Substitutions in a minibinder against a carrier domain-containing protein

The target was a carrier domain-containing protein from Gammaproteobacteria.

Target sequence: MAYQTNIDKMIVLLSETLSIDADQLSAETLLLGNLPEFDSMAIVSILMQIEESFAIEISDDELTGEIFESVTTLTEFVEVQQAATAI

Starting binder: SPSSASIAEQKAIRKKYYDKIAANHPSYEAMKAAGAKPGGGGSVDDNMIEILDDLEKNIEALEALEN

The two are predicted to dock like this:
Amino acid sequence: MAYQTNIDKMIVLLSETLSIDADQLSAETLLLGNLPEFDSMAIVSILMQIEESFAIEISDDELTGEIFESVTTLTEFVEVQQAATAI
Amino acid sequence: SPSSASIAEQKAIRKKYYDKIAANHPSYEAMKAAGAKPGGGGSVDDNMIEILDDLEKNIEALEALEN
Repeated sequence: MAYQTNIDKMIVLLSETLSIDADQLSAETLLLGNLPEFDSMAIVSILMQIEESFAIEISDDELTGEIFESVTTLTEFVEVQQAATAI
Repeated sequence: SPSSASIAEQKAIRKKYYDKIAANHPSYEAMKAAGAKPGGGGSVDDNMIEILDDLEKNIEALEALEN
């Protein structure tokens, strides 16, 4: 339930930030190293939008490269951060 | 002016996420201090090191616009 909802929110966020039709994105879509649009400036925008849209604060020691591998890995990272932010 | 404040805000945002990413790539700071180049290849770590390098250049460009 919450996982699929977060996937859908992530797809919308990526679609808007990268200017890619949401219909072209799925949970399995590969990002870093596979989408030319997924560059340094896109990552900054995406991380900022993640903190705003998911109401989380990303810890300094959590941004490893593997979180950017796919829509799924990015969404799983968000869920870990949501659990860490929750009381 | 609003333009100058916008540049400072953009710089602050990029610096924030640069610092968070760099904290997870301590080899990048050591490579810079030694004057070494990143190891080649298309690995996830090499891609993130290139991201850090590019962000540093973008931050420097924004600093130039502030002056």

All structures and binding outcomes described here came from computation rather than experiment.

1. N47H+E50R improved the modelled interface over the starting binder and became the reference. In the binder's third helix, H47 kept asparagine's contact with target L32 and also reached G33, while position 50 had no steady partner before or after. Binder H25 and V44 gained contacts with target T64 and E66, respectively. The histidine ring may have covered the target loop better, though neither substitution was tested alone.

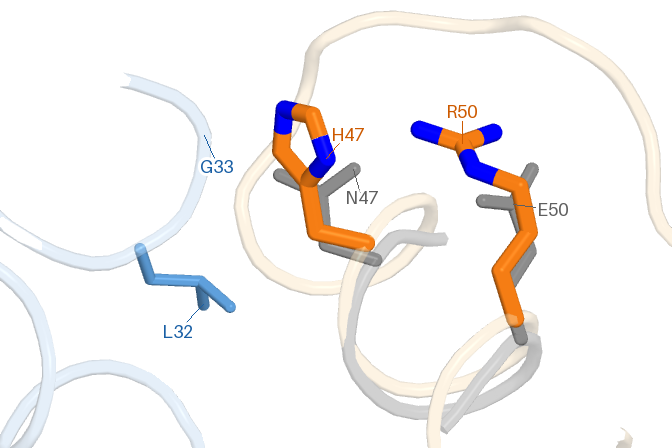
N47H+E50R with target L32 and G33; old side chains are gray, new ones orange and target residues blue. Here and below, any dashes link polar atoms that lie close in one sampled model; the discussion ignores those that don't recur across predictions.

2. Predicted affinity fell with M48I+N58R. Binder I48 met target L32, G65 and F68, as methionine had, and R58 added a hydrogen bond to target S40, but binder V44 lost target E66. A rigid, branched isoleucine may have fitted this patch less well than flexible methionine.

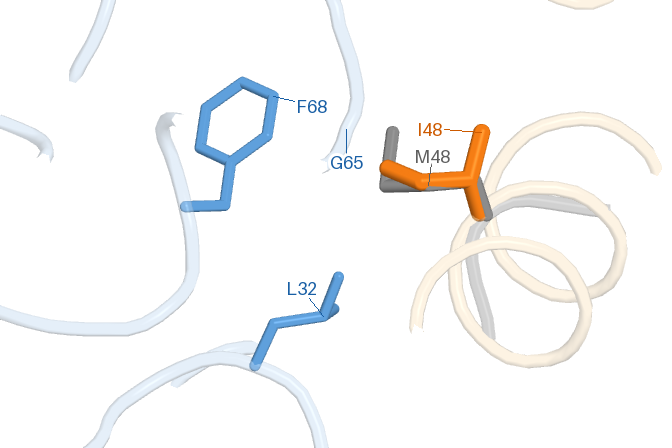
M48I with target L32, G65 and F68.

3. I51R+L55F made the modelled interface deteriorate sharply, leaving no reliable binding arrangement. Binder I51 had rested against target D39, S40 and I43, and binder L55 against target S40 and V44. A long charged chain and a bulky ring were probably hard to accommodate together so close to the target helix.

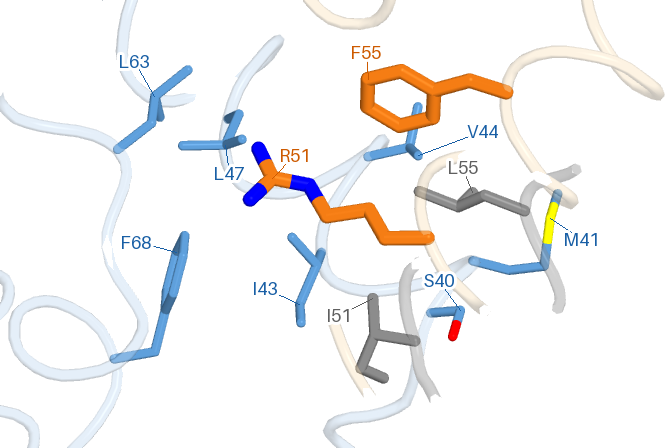
I51R+L55F with target residues including S40, I43 and V44.

4. With I21L+V44I, predicted affinity rose, and this design became the reference. In the binder's first helix, L21 kept target L63 and added F68, suggesting that leucine's shape suited this hydrophobic patch. Binder I44 retained valine's partners, target G65, E66 and E69, while binder Y17 lost target V44. Either substitution could have contributed.

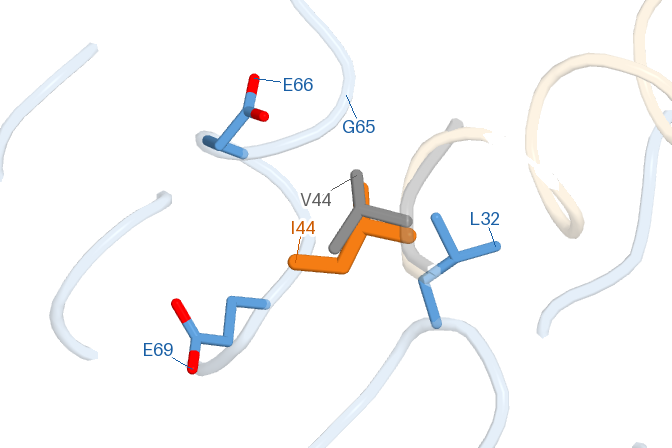
Binder V44I with target L32, G65, E66 and E69.

5. K20F+A23T+N58S brought a large fall in predicted affinity. Binder K20 had formed a salt bridge with target D60 and a hydrogen bond to the target I58 backbone; phenylalanine could only rest against target D60 and L63. Positions 23 and 58 still made little or no contact. Binder D54 also lost its hydrogen bond to target S40, so missing polar interactions were a plausible cause.

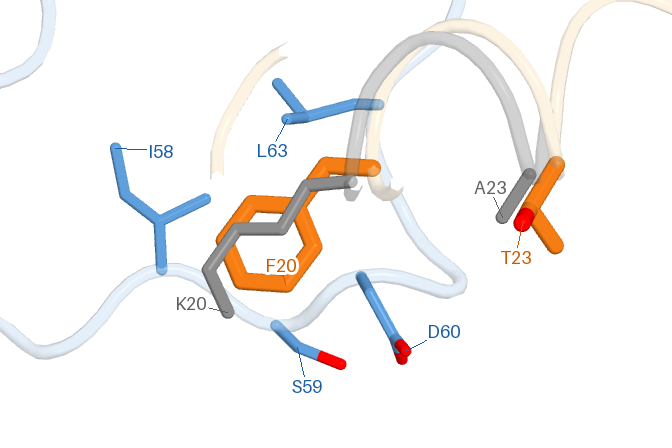
K20F+A23T with target I58, S59, D60 and L63.

6. The modelled interface deteriorated badly with H25Y+I51A, and the binder could not be placed with confidence. Its loop residue H25 had touched target T64 and hydrogen-bonded to the G65 backbone. Alanine was probably too short to replace binder I51 against target D39, S40 and I43, although the larger tyrosine may also have interfered.

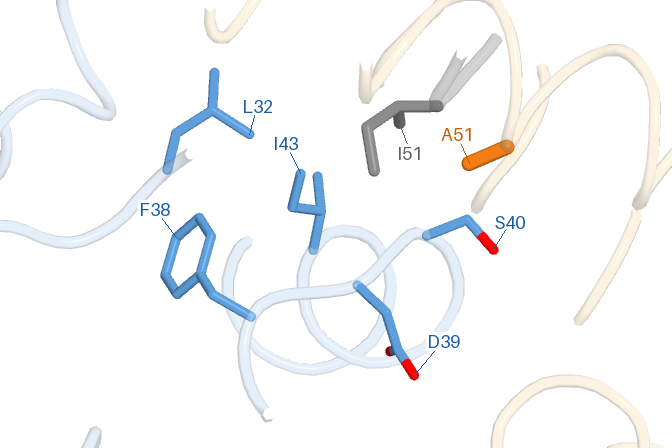
I51A laid onto the reference pose, with target L32, F38, D39, S40 and I43.

7. S27E+N58R sent predicted affinity down steeply. Position 27, in the binder's second helix, had no stable target contact in either form, while R58 lay against target M41, which asparagine had only grazed. The binder shifted on the target, but these contacts did not explain the loss.

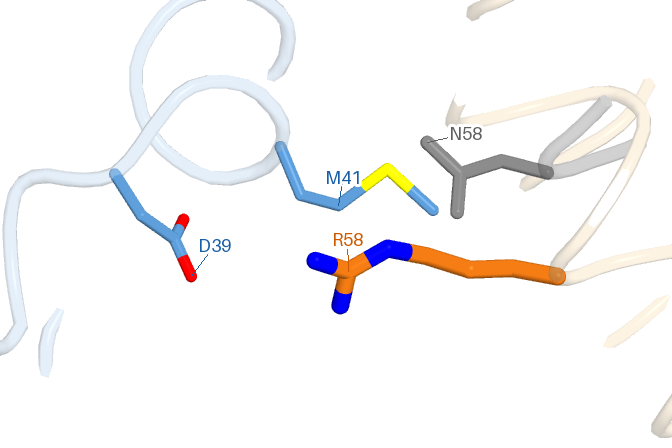
N58R with target D39 and M41, the old binder laid onto the new pose.

8. K16R+I44L left predicted affinity essentially unchanged and was not carried forward. Arginine preserved the salt bridge to target E51, suggesting that either positive side chain could serve. Binder L44 traded target G65 for L32 while keeping E66 and E69.

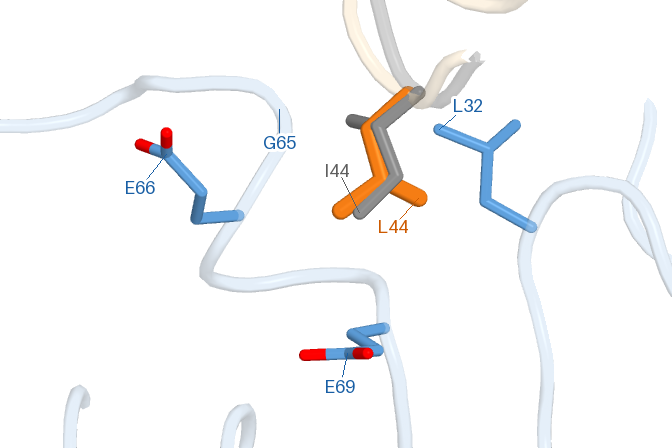
I44L with target L32, G65, E66 and E69.

9. Y17W+L21Y+A23M caused a severe deterioration of the modelled interface. Binder W17 reached target V44, I58 and L63, but gave up target M48 and tyrosine's hydrogen bond to E51. Binder Y21 added target L47 and T64, and M23 met target D60. Meanwhile, binder I13, N24 and M48 lost target M48, T64 and F68, respectively. The added bulk seemed to gain contacts by displacing established ones.

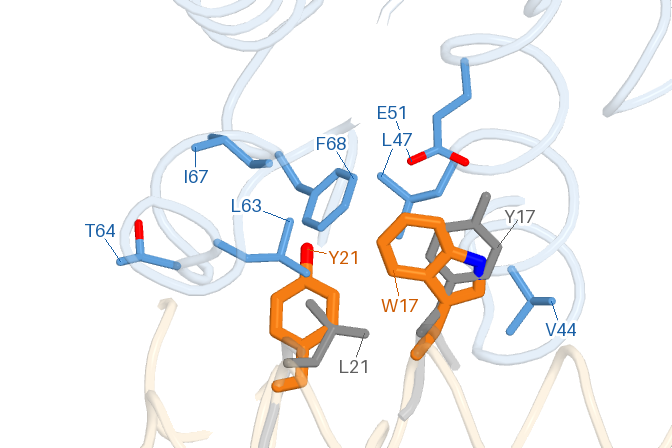
Y17W+L21Y with target residues including L47, E51, L63 and F68.

10. R14L+H25T+N58R improved the modelled interface, giving a new reference. Binder L14 and R58 both lay against target M41, and binder Y17 regained target V44, although T25 lost histidine's contacts with target T64 and G65. Leucine plausibly suited the nonpolar methionine better than R14 had. N58R had also appeared in two poorer designs, so its own contribution remained uncertain.

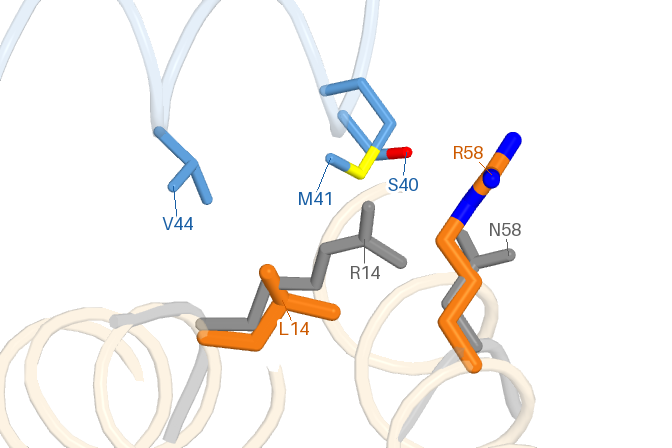
R14L+N58R with target S40, M41 and V44.

11. Predicted affinity plunged with K16L+L21R+L55M, and no dependable complex emerged. Leucine could not keep the salt bridge to target E51, and arginine brought a charge to the position facing hydrophobic target L63 and F68. Both were likely liabilities; the effect of methionine near target S40 and V44 could not be separated from them.

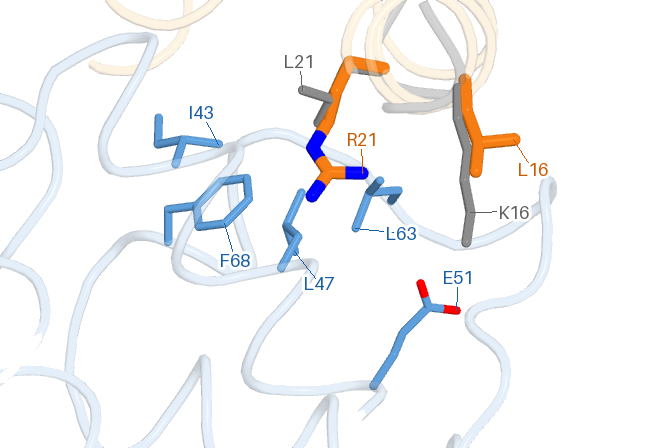
K16L+L21R laid onto the reference pose, with target I43, L47, E51, L63 and F68.

12. Under K20L+L21I+I51R, the modelled interface deteriorated greatly, and the binder's placement became uncertain. The design removed the amino group that had engaged target I58 and D60, and restored the isoleucine that had not reached target F68. Arginine at 51 was again part of a poor design, suggesting that nearby target D39 was not enough to make a positive charge welcome.

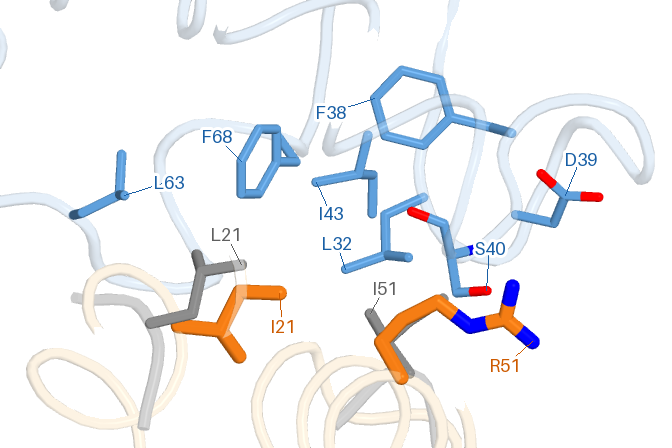
L21I+I51R laid onto the reference pose, with target residues including D39, I43, L63 and F68.

13. L14Y+L21F lowered predicted affinity. Binder Y14 contacted target V44 instead of M41, and F21 added target I43 and L47 to leucine's partners. Binder R58 gained a hydrogen bond to target S40, but binder M48 lost target F68, as in design 9. A ring at 21 may have crowded that contact out.

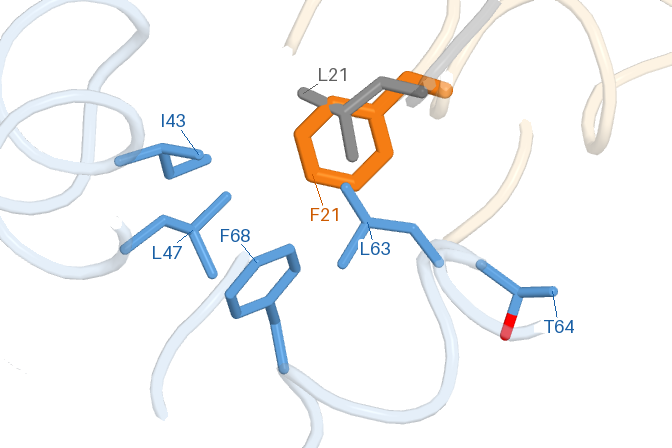
L21F with target I43, L47, L63, T64 and F68.

14. For K20P+L21W+N24V, predicted affinity fell far below the reference. Proline lost lysine's salt bridge and hydrogen bond and probably strained the first helix. Binder V24 touched target D61 but could not reproduce asparagine's hydrogen bond to the D60 backbone. Binder W21 reached target I43, and once more binder M48 parted from target F68.

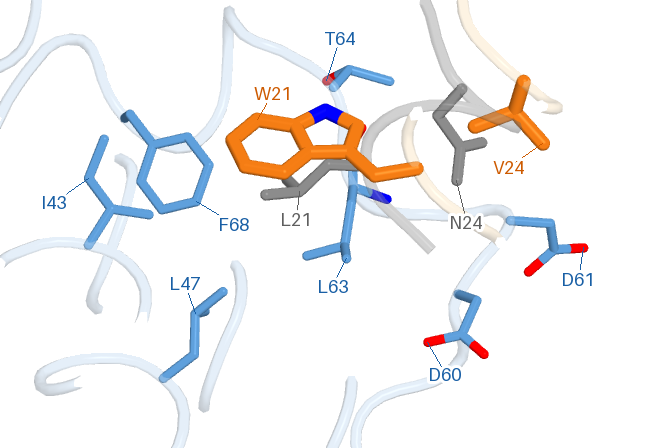
L21W+N24V with target residues including I43, D60, D61, L63 and F68.

15. L21Q+H47M+D54I led to a major deterioration of the modelled interface, with no trustworthy binding geometry. Polar glutamine replaced the leucine facing hydrophobic target L63 and F68, while nonpolar isoleucine replaced the aspartate hydrogen-bonded to target S40. Either mismatch could have mattered, as could losing histidine beside target L32 and G33.

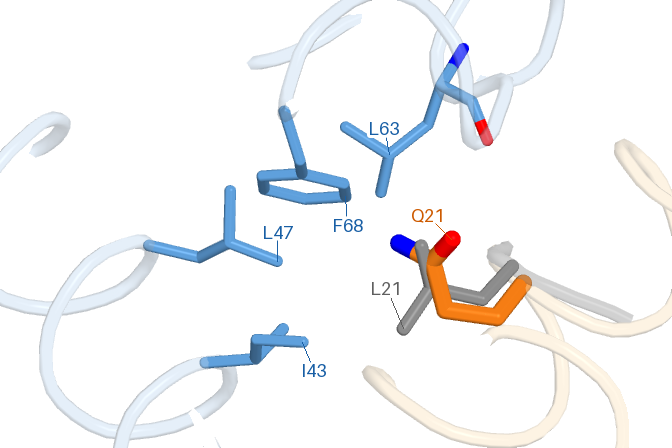
L21Q laid onto the reference pose, with target I43, L47, L63 and F68.

16. Predicted affinity held about level with L21M+R58W, so the reference stayed. Binder M21 added target I43 and L47 without costing binder M48 its contact with target F68, perhaps because methionine bends where rings cannot. Binder W58 met target M41, as arginine had. The extra contacts brought no evident net gain.

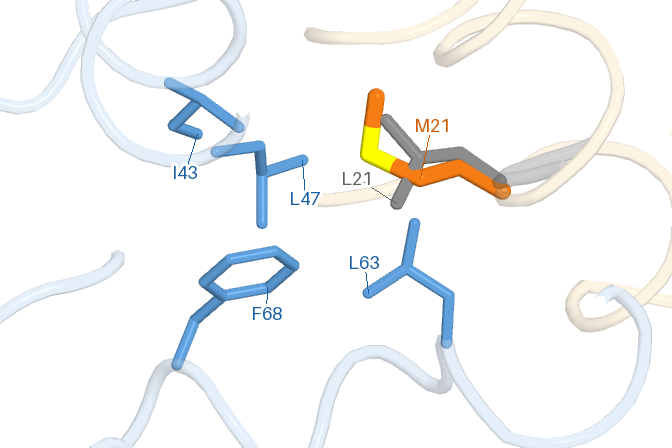
L21M with target I43, L47, L63 and F68.

Design 10 was the best overall, with a confidently modelled interface and predicted affinity far above the start. It carried R14L+I21L+H25T+V44I+N47H+E50R+N58R, accumulated from designs 1, 4 and 10.

Final binder: SPSSASIAEQKAILKKYYDKLAANTPSYEAMKAAGAKPGGGGSIDDHMIRILDDLEKRIEALEALEN

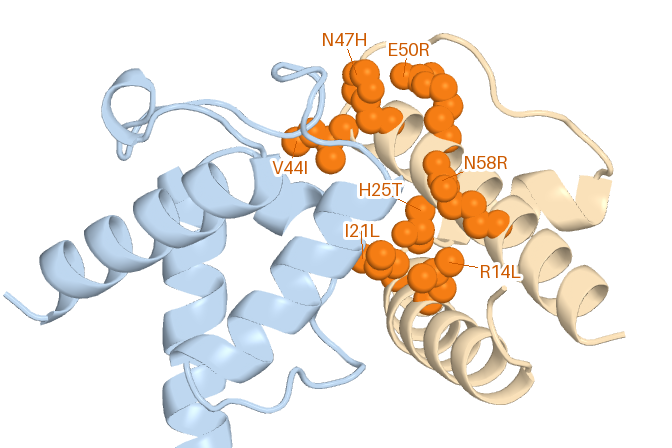
The final complex, with the target pale blue, the binder pale orange and side chains that differ from the start as orange spheres.

For this target, the predictions favored a hydrophobic center of moderately sized side chains: binder L21 against target L63 and F68, binder M48 against target L32, G65 and F68, and binder I51 and L55 along the target helix bearing S40, I43 and V44. Binder Y17 combined packing on that helix with a hydrogen bond to target E51. Around this center, they favored positive residues at binder 16 and 20 for target E51 and D60, and hydrogen bonds from binder N24 and D54 to the target D60 backbone and S40. Binder L14 covered target M41, and H47 covered target L32 and G33, while positions 44 and 58 appeared to allow some variation.

Because substitutions always came in groups, the cautions remained inferences. The predictions disfavored aromatic, polar or charged residues at binder 21, arginine or alanine at 51, and loss of lysine at 20. Adding bulk was disfavored wherever it came at the cost of established hydrogen bonds or the contact between binder M48 and target F68.